# Side-chain changes in an antibody Fv against a SiaC family protein

The target is a SiaC family regulatory phosphoprotein domain-containing protein from a Crocinitomicaceae bacterium, possibly just one domain of it. The site combines helical surface with neighbouring loops that carry several acidic residues.

Target sequence: MNEFSEPKIEKNETNGVISITGISMMEDAMDFYKPLKDWADDYLKSNNNLVIDFELNYFNSSSAKQFIQLISKLEEDEYEGKVIWKYPNDHIIMYDRGKELEAILDVPFEFVGT

Starting Fv: VH: QVQLQESGPGLVKPSETLSLTCTVSGFSVSKYHLHWVRQAPGKGLEWLGVISKSGTTTYNTPFTSRLTISVDTSKNQFSLKLSSVTAADTAVYYCARLSNSDKPHWGQGTLVTVSS VL: EIVLTQSPDFQSVTPKEKVTITCRASQSVILILHWYQQKPDQSPKLLIKHADELISGIPSRFSGSGSGTDFTLTINSLEAEDAATYYCQQAYKLPYTFGQGTKLEIK

Structure prediction before any mutation:
């Protein structure tokens, strides 16, 4: 990878929303996402209504692993949140990549063209 | 308590259709991707296919022409039909919830023998 | 389709020994590879998810490692109840696939 970009992460503890926006291409995605995964684990000790809102232009395979691990925390039977997958309307590849994640995760996805 | 239980005939004649039902309790079939896996006697696990919570099906390549997975939300059940069976389809059939979570859930399995 | 190839197919082992089972994927599954244990007449039981995450309630003698295409399940001090067949499974892309299995028996 010749260029690395980090997405913007926002956490709203009051409403139970994680927002991940931009480009996710870090060489060490595990180190970058570990604080977010830890935050989600702590939040889910007292809550089961977490929404993860993605609005990405691109992400690499190491980021994909982190997303799968993060979203899979919401697969418990009592989960009441969802994934919001925002994709550029002129970027069919990003839509397709979101559908690939939906196909392997038991969390509701909402797809939103932007 | 999450439970999945396979049911159906244990004996099916060659060239006929194998038909199984998975009865689910402890969760709604409409909220999860639901899988079928089989295991021929003495052999390994073979993933057959999935029906998504939205009703979309994906089948393993060898089975695309013979396999149908469907769901009945009113009975909280999902089903497998495998057409044109041969002795090679003799196996224990499992229904399962195979999410990327800590707690995959498997049925007990039911043996289906294909024999004349 | 992602083919998973396990090695060995079969191993006869002595209690307390270290056992290593490998799984090789035909293309990268990054880290979305799971290990199952199956005993006779039982459904498969998940041991390890995502290559190295030990499932709650599974003894710590089990561990997993690897990434991309090459993965390993290790049993550090084999116990008699570990006699079983072990499968790797990728859950990165549909269709899901299993390795062919590795049968462990006690000498």
């Amino acid at each position: 990878m010749n260029e690395f970009s980090e997405p913007k992460i926002e956490k709203n503890e009051t409403n139970g929303v994680i927002s991940i926006t931009g480009i996710s291409m870090m060489e060490d995605a595990m180190d970058f996402y570990k604080p977010l995964k830890d935050w989600a684990d702590d939040y889910l000790k007292s809550n089961n209504n977490l929404v993860i809102d993605f609005e990405l232009n691109y992400f690499n395979s190491s980021s994909a692993k982190q997303f799968i691990q993060l979203i899979s925390k919401l697969e418990e039977d009592e989960y009441e949140g969802k994934v919001i997958w925002k994709y550029p309307n002129d970027h069919i590849i990003m839509y397709d990549r979101g559908k690939e994640l939906e196909a392997i995760l038991d969390v509701p996805f909402e797809f939103v063209g932007t | 308590q999450v439970q999945l239980q396979e049911s159906g005939p244990g004996l099916v004649k060659p060239s006929e259709t194998l038909s199984l039902t998975c009865t689910v309790s402890g969760f709604s079939v409409s909220k999860y991707h639901l899988h079928w896996v089989r295991q021929a006697p003495g052999k390994g696990l073979e993933w057959l296919g999935v029906i998504s919570k939205s009703g979309t099906t994906t089948y393993n390549t060898p089975f695309t022409s013979r396999l149908t997975i469907s769901v009945d939300t009113s009975k909280n059940q999902f089903s497998l039909k495998l057409s044109s069976v041969t002795a090679a389809d003799t196996a224990v059939y499992y229904c399962a919830r195979l999410s990327n979570s800590d707690k995959p859930h498997w049925g007990q399995g039911t043996l289906v023998t294909v024999s004349s | 389709e992602i083919v998973l190839t396990q090695s060995p197919d079969f191993q006869s082992v002595t209690p307390k020994e270290k056992v290593t089972i490998t799984c090789r994927a035909s293309q990268s599954v990054i880290l979305i590879l799971h290990w199952y244990q199956q005993k006779p007449d039982q459904s498969p039981k998940l041991l390890i998810k995502h290559a190295d995450e030990l499932i709650s309630g599974i003894p710590s003698r089990f561990s997993g490692s690897g990434s991309g295409t090459d993965f390993t399940l290790t049993i550090n001090s084999l116990e008699a109840e570990d006699a079983a067949t072990y499968y790797c499974q990728q859950a990165y892309k549909l269709p899901y696939t299993f390795g062919q299995g590795t049968k462990l028996e006690i000498k």

Every structure and outcome here is a computed view of the interface, not a bench measurement. Numbering runs sequentially along each chain, without an antibody scheme. Binder residues are marked heavy or light, and "the parent" is the best design so far.

## Light His50Leu

Light His50, in CDR-L2, rests against target Gln69. Changing it to leucine is predicted to leave the Fv binding far less tightly. No reliable complex emerges, so there are no new contacts to inspect. Leucine may be a poor stand-in for a flat, polar ring beside a glutamine amide.

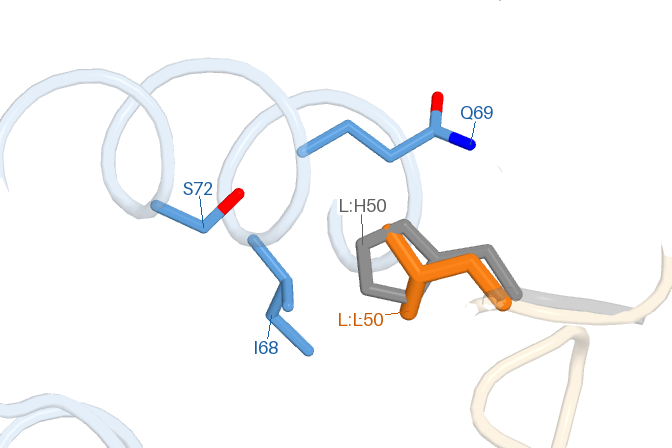
Light His50Leu laid onto the parent's pose, with the old side chain gray, the new one orange, and target Ile68, Gln69 and Ser72 blue. In every panel, a dashed line is a polar contact in that particular model; the text counts only contacts that most of the models share.

## Light His50Asn

This design puts a small amide in place of the same ring beside target Gln69. In the prediction, it looks like a big step backward, and the Fv's placement is again uncertain. Since neither a greasy nor a polar replacement serves, the shape of the histidine ring probably matters.

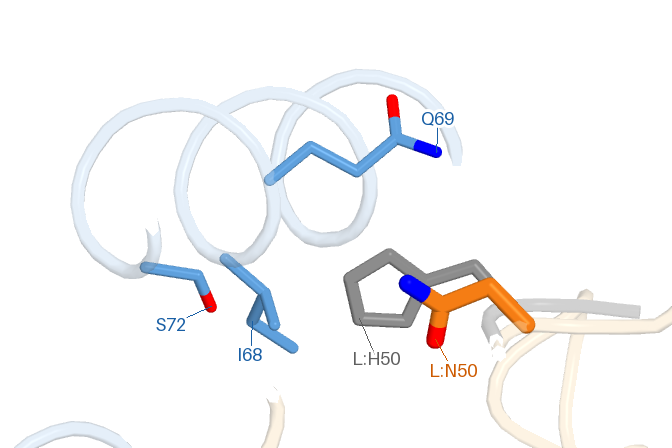
Light His50Asn beside target Ile68, Gln69 and Ser72.

## Heavy Asn100Ile

Heavy Asn100, in CDR-H3, hydrogen-bonds to the backbone of target Ile104, while its own backbone bonds to target Glu75. The computed consequence of isoleucine here is a large loss, with no dependable binding mode. An isoleucine side chain cannot hydrogen-bond, so it likely breaks this link across the site.

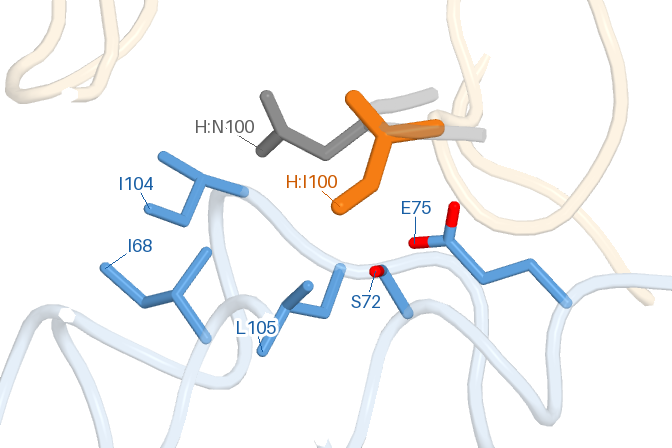
Heavy Asn100Ile overlaid on the parent's pose, near target Ile68, Ser72, Glu75, Ile104 and Leu105.

## Heavy Asn100Phe

Here an aromatic ring replaces the asparagine that spans target Glu75 and Ile104. Predicted binding deteriorates sharply versus the parent, and the complex is poorly defined. Together with the isoleucine result, this suggests that hydrophobic surface cannot replace a compact hydrogen-bonding group here.

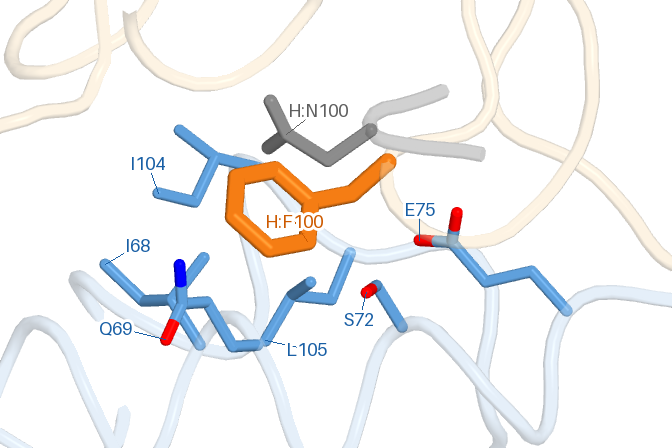
Heavy Asn100Phe overlaid on the parent's pose, among target Ile68, Gln69, Ser72, Glu75, Ile104 and Leu105.

## Light Ile32Phe

Light Ile32, in CDR-L1, makes a hydrophobic contact with target Ile68. Computed against the parent, phenylalanine comes out strongly negative for binding. There is no trustworthy structure to explain why, but both residues are nonpolar, which points toward a mismatch of shape.

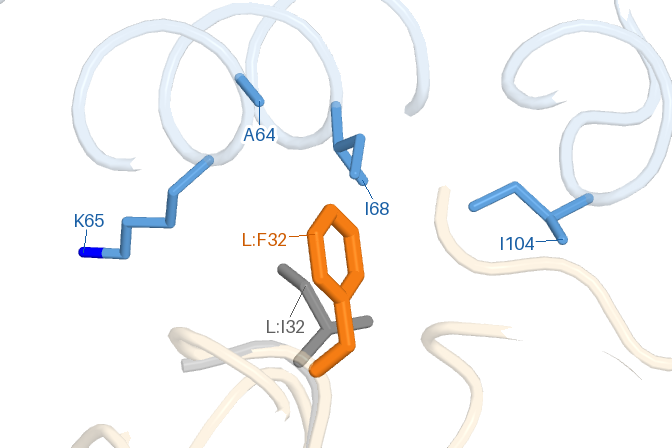
Light Ile32Phe placed on the parent's pose, with target Ala64, Lys65, Ile68 and Ile104.

## Light Tyr96Ala

Light Tyr96, in CDR-L3, lies against target Ile104. With alanine in its place, modelled binding appears greatly diminished, and the Fv finds no convincing position. A methyl group has little of the ring's reach, so it probably leaves that hydrophobic side chain uncovered.

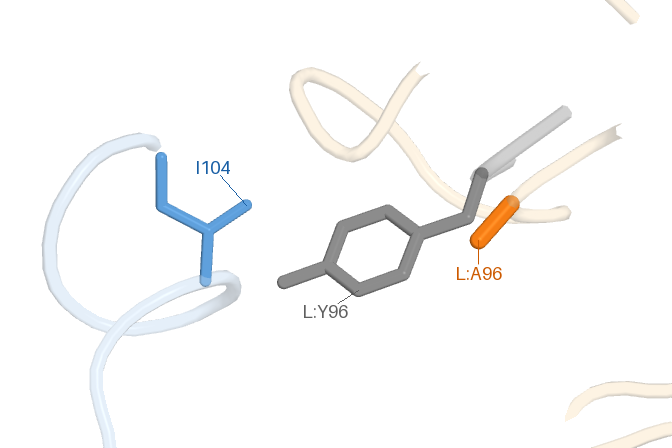
Light Tyr96Ala next to target Ile104.

## Light Tyr92Arg

Light Tyr92, also in CDR-L3, leans on target Ile68. Arginine is expected to leave the Fv holding the target much less tightly. The geometry is too uncertain to read, but a flexible, charged side chain is plausibly a worse partner for isoleucine than an aromatic face.

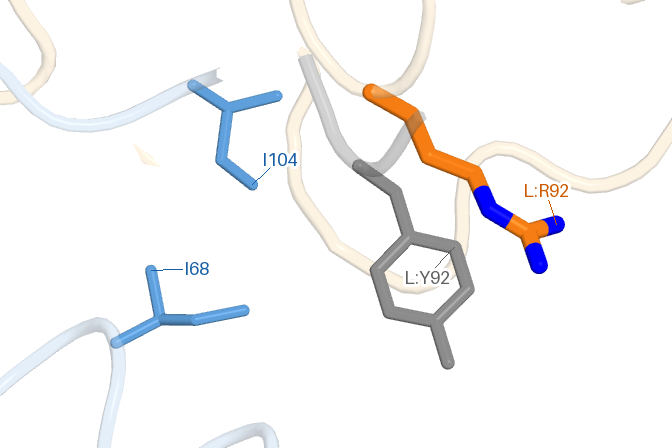
Light Tyr92Arg with target Ile68 and Ile104.

## Heavy Arg97Asn

Heavy Arg97, at the base of CDR-H3, forms a salt bridge with target Asp77. Honestly, the asparagine mutant looks like a major setback in the prediction. No credible docking results. Asparagine is short and neutral, so loss of the charge pair is the likely cause.

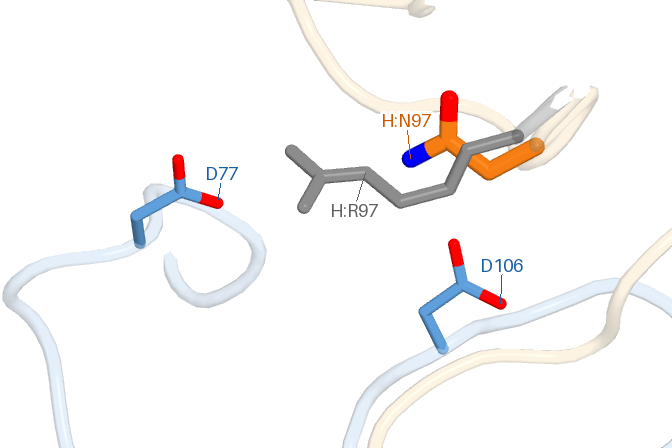
Heavy Arg97Asn near target Asp77 and Asp106.

## Heavy Lys53Arg

The parent is still the starting Fv, where heavy Lys53 in CDR-H2 hydrogen-bonds to the backbone of target Leu105 and Val107. Changing it to arginine brings a large predicted gain, and this design becomes the parent.

The arginine lies along target Val107 and Pro108 instead of making those bonds, and heavy Ser99 stops packing against target Asp106. The broad guanidinium group may cover this loop better while keeping a positive charge near an acidic surface.

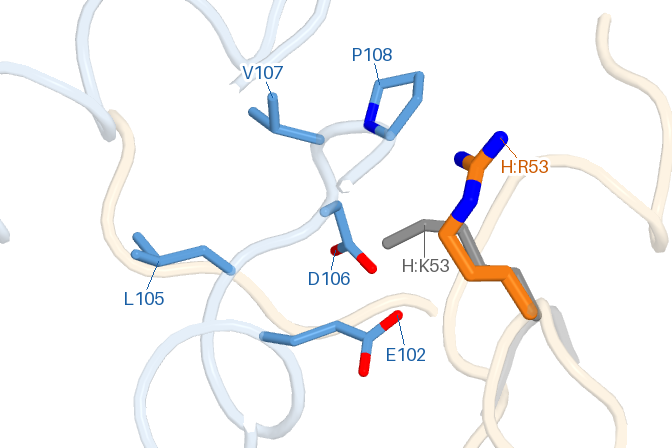
Heavy Lys53Arg with target Glu102, Leu105, Asp106, Val107 and Pro108.

## Heavy Ser52Leu

Next door in CDR-H2, heavy Ser52 has no consistent contact with the target. With leucine there, predicted binding improves over the parent, and the change is carried forward.

The leucine reaches target Ala103, and heavy Arg53 picks up a salt bridge to target Asp106 in this design. Filling unused space beside a small nonpolar residue is the likely benefit, perhaps helped by repositioning the arginine.

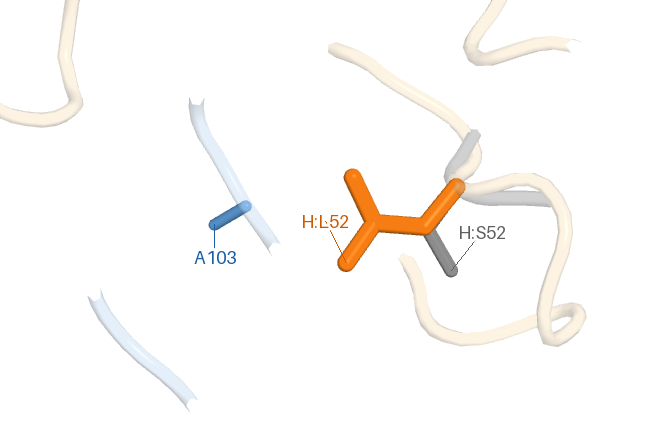
Heavy Ser52Leu beside target Ala103.

## Light Leu31Gly

Light Leu31, in CDR-L1, sits against target Lys65, and glycine removes its side chain altogether. In the presence of this change, computed binding appears greatly enhanced. It joins heavy Ser52Leu/Lys53Arg in the parent.

The glycine only grazes target Lys65, but heavy Asn100 now contacts target Ile68, and light Ile30 regains a contact with target Ala64 seen in the starting Fv. Less bulk, or more backbone freedom, may let both chains settle closer to the helix.

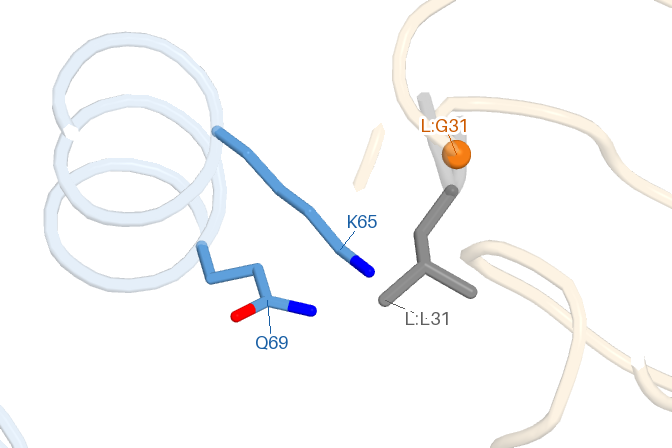
Light Leu31Gly near target Lys65 and Gln69.

## Heavy His33Lys

Heavy His33, in CDR-H1, hydrogen-bonds to the backbone of target Glu102 and Leu105. It also touches target Asp106 and bonds to it through its own backbone. Lysine is predicted to leave the Fv binding less tightly, so the parent stays.

Lysine keeps the contacts with target Asp106, but its side chain bonds to the backbone of target Ala103 instead. Elsewhere, heavy Leu52 loses target Ala103, heavy Asn100 loses target Ile68, and heavy Tyr32 loses its bond to the backbone of target Asp77. The compact histidine probably holds an alignment that these other contacts depend on.

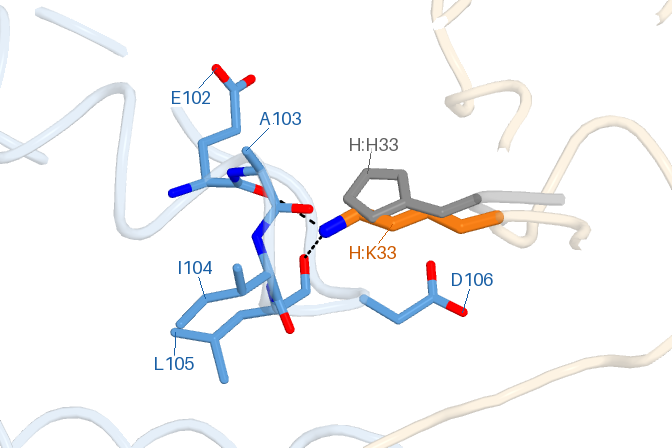
Heavy His33Lys with target Glu102, Ala103, Ile104, Leu105 and Asp106.

## Heavy Leu98Lys

Heavy Leu98, in CDR-H3, only brushes target Asp106. As modelled, the lysine mutant looks like a step backward, and it is not kept.

Lysine adds a hydrogen bond to the backbone of target Glu75. However, heavy Ser101 no longer packs against that glutamate, heavy Asn100 comes off target Ile68, and heavy Tyr32 loses its bond to target Asp77. Accommodating the lysine seems to disturb the loop, even though its charge suits the area.

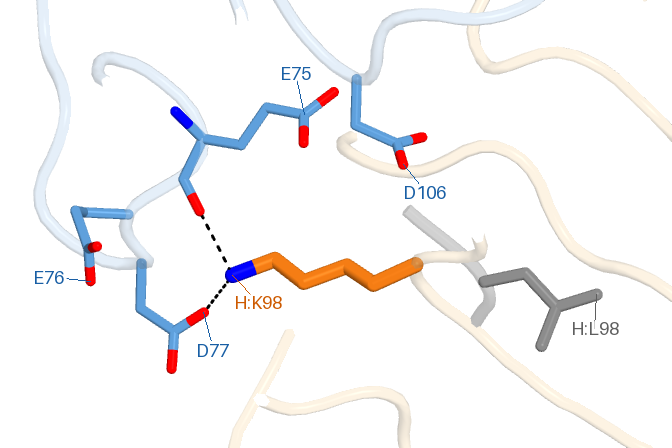
Heavy Leu98Lys among target Glu75, Glu76, Asp77 and Asp106.

## Heavy Tyr32Arg

Heavy Tyr32, in CDR-H1, bonds to the backbone of target Asp77 and rests on target Asp106. Arginine makes no clear difference to predicted binding, so the parent keeps tyrosine.

The arginine forms salt bridges with these aspartates and still lies against target Asp106. The cost of desolvating the charges and ordering a flexible side chain may cancel what the bridges offer.

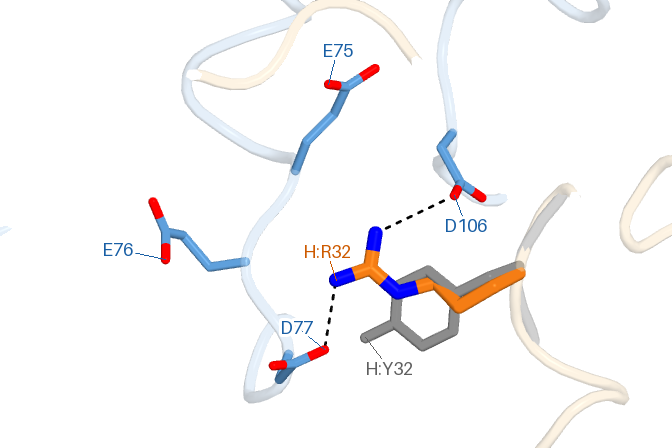
Heavy Tyr32Arg near target Glu75, Glu76, Asp77 and Asp106.

## Light Ile32Leu

This design swaps light Ile32, which touches target Ile68, for its isomer. Predicted binding deteriorates versus the parent, so isoleucine stays. Leucine touches the same target residue, and the contacts do not explain the drop. Taken with the phenylalanine result, it suggests that isoleucine's beta-branched shape fits best.

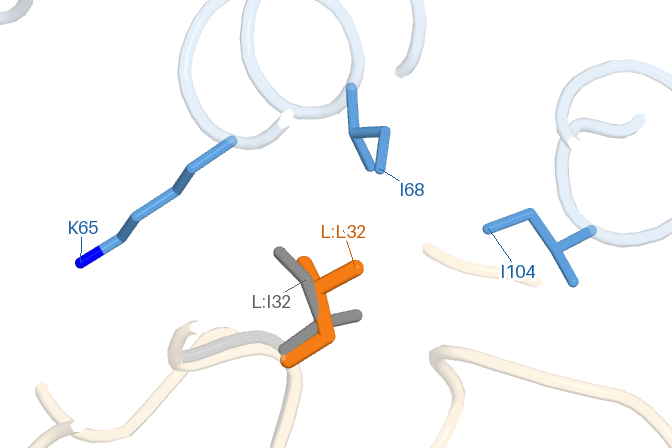
Light Ile32Leu with target Lys65, Ile68 and Ile104.

## Heavy Ser52Leu/Lys53Arg with light Leu31Gly

This combination is the best of the series. It is predicted to bind far better than the starting Fv, with a confidently modelled interface.

Final Fv: VH: QVQLQESGPGLVKPSETLSLTCTVSGFSVSKYHLHWVRQAPGKGLEWLGVILRSGTTTYNTPFTSRLTISVDTSKNQFSLKLSSVTAADTAVYYCARLSNSDKPHWGQGTLVTVSS VL: EIVLTQSPDFQSVTPKEKVTITCRASQSVIGILHWYQQKPDQSPKLLIKHADELISGIPSRFSGSGSGTDFTLTINSLEAEDAATYYCQQAYKLPYTFGQGTKLEIK

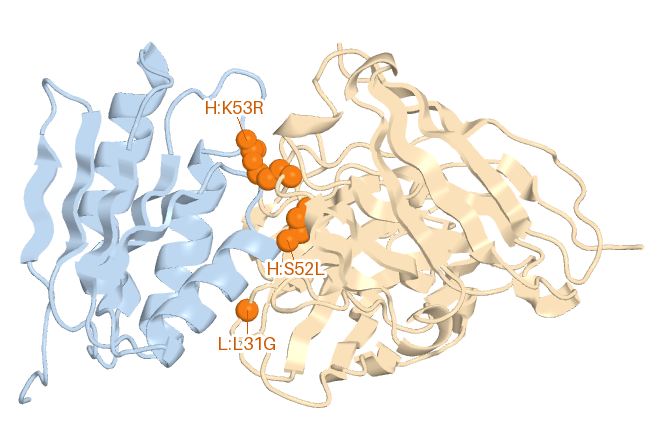
The whole complex, target pale blue and Fv pale orange, with heavy Ser52Leu/Lys53Arg and light Leu31Gly as orange spheres.

## What this target wants from a binder

On the heavy chain, the predictions favor compact polar residues that bond to the target's backbone, namely His33 and Asn100, plus Arg97 paired with target Asp77. They also favor leucine at heavy 52 against target Ala103, and arginine at heavy 53 along target Val107 and Pro108. Heavy 32 accepts tyrosine or arginine.

On the light chain, they favor Ile32 and Tyr92 around target Ile68, Tyr96 on target Ile104, and His50 beside target Gln69, with glycine preferred over leucine at light 31.

The predictions argue against reshaping those light-chain contacts, making heavy 100 hydrophobic, or putting lysine at heavy 33 or 98. Although the site is acidic, extra positive charge does not by itself improve computed binding, so judge each new contact alongside the ones it displaces.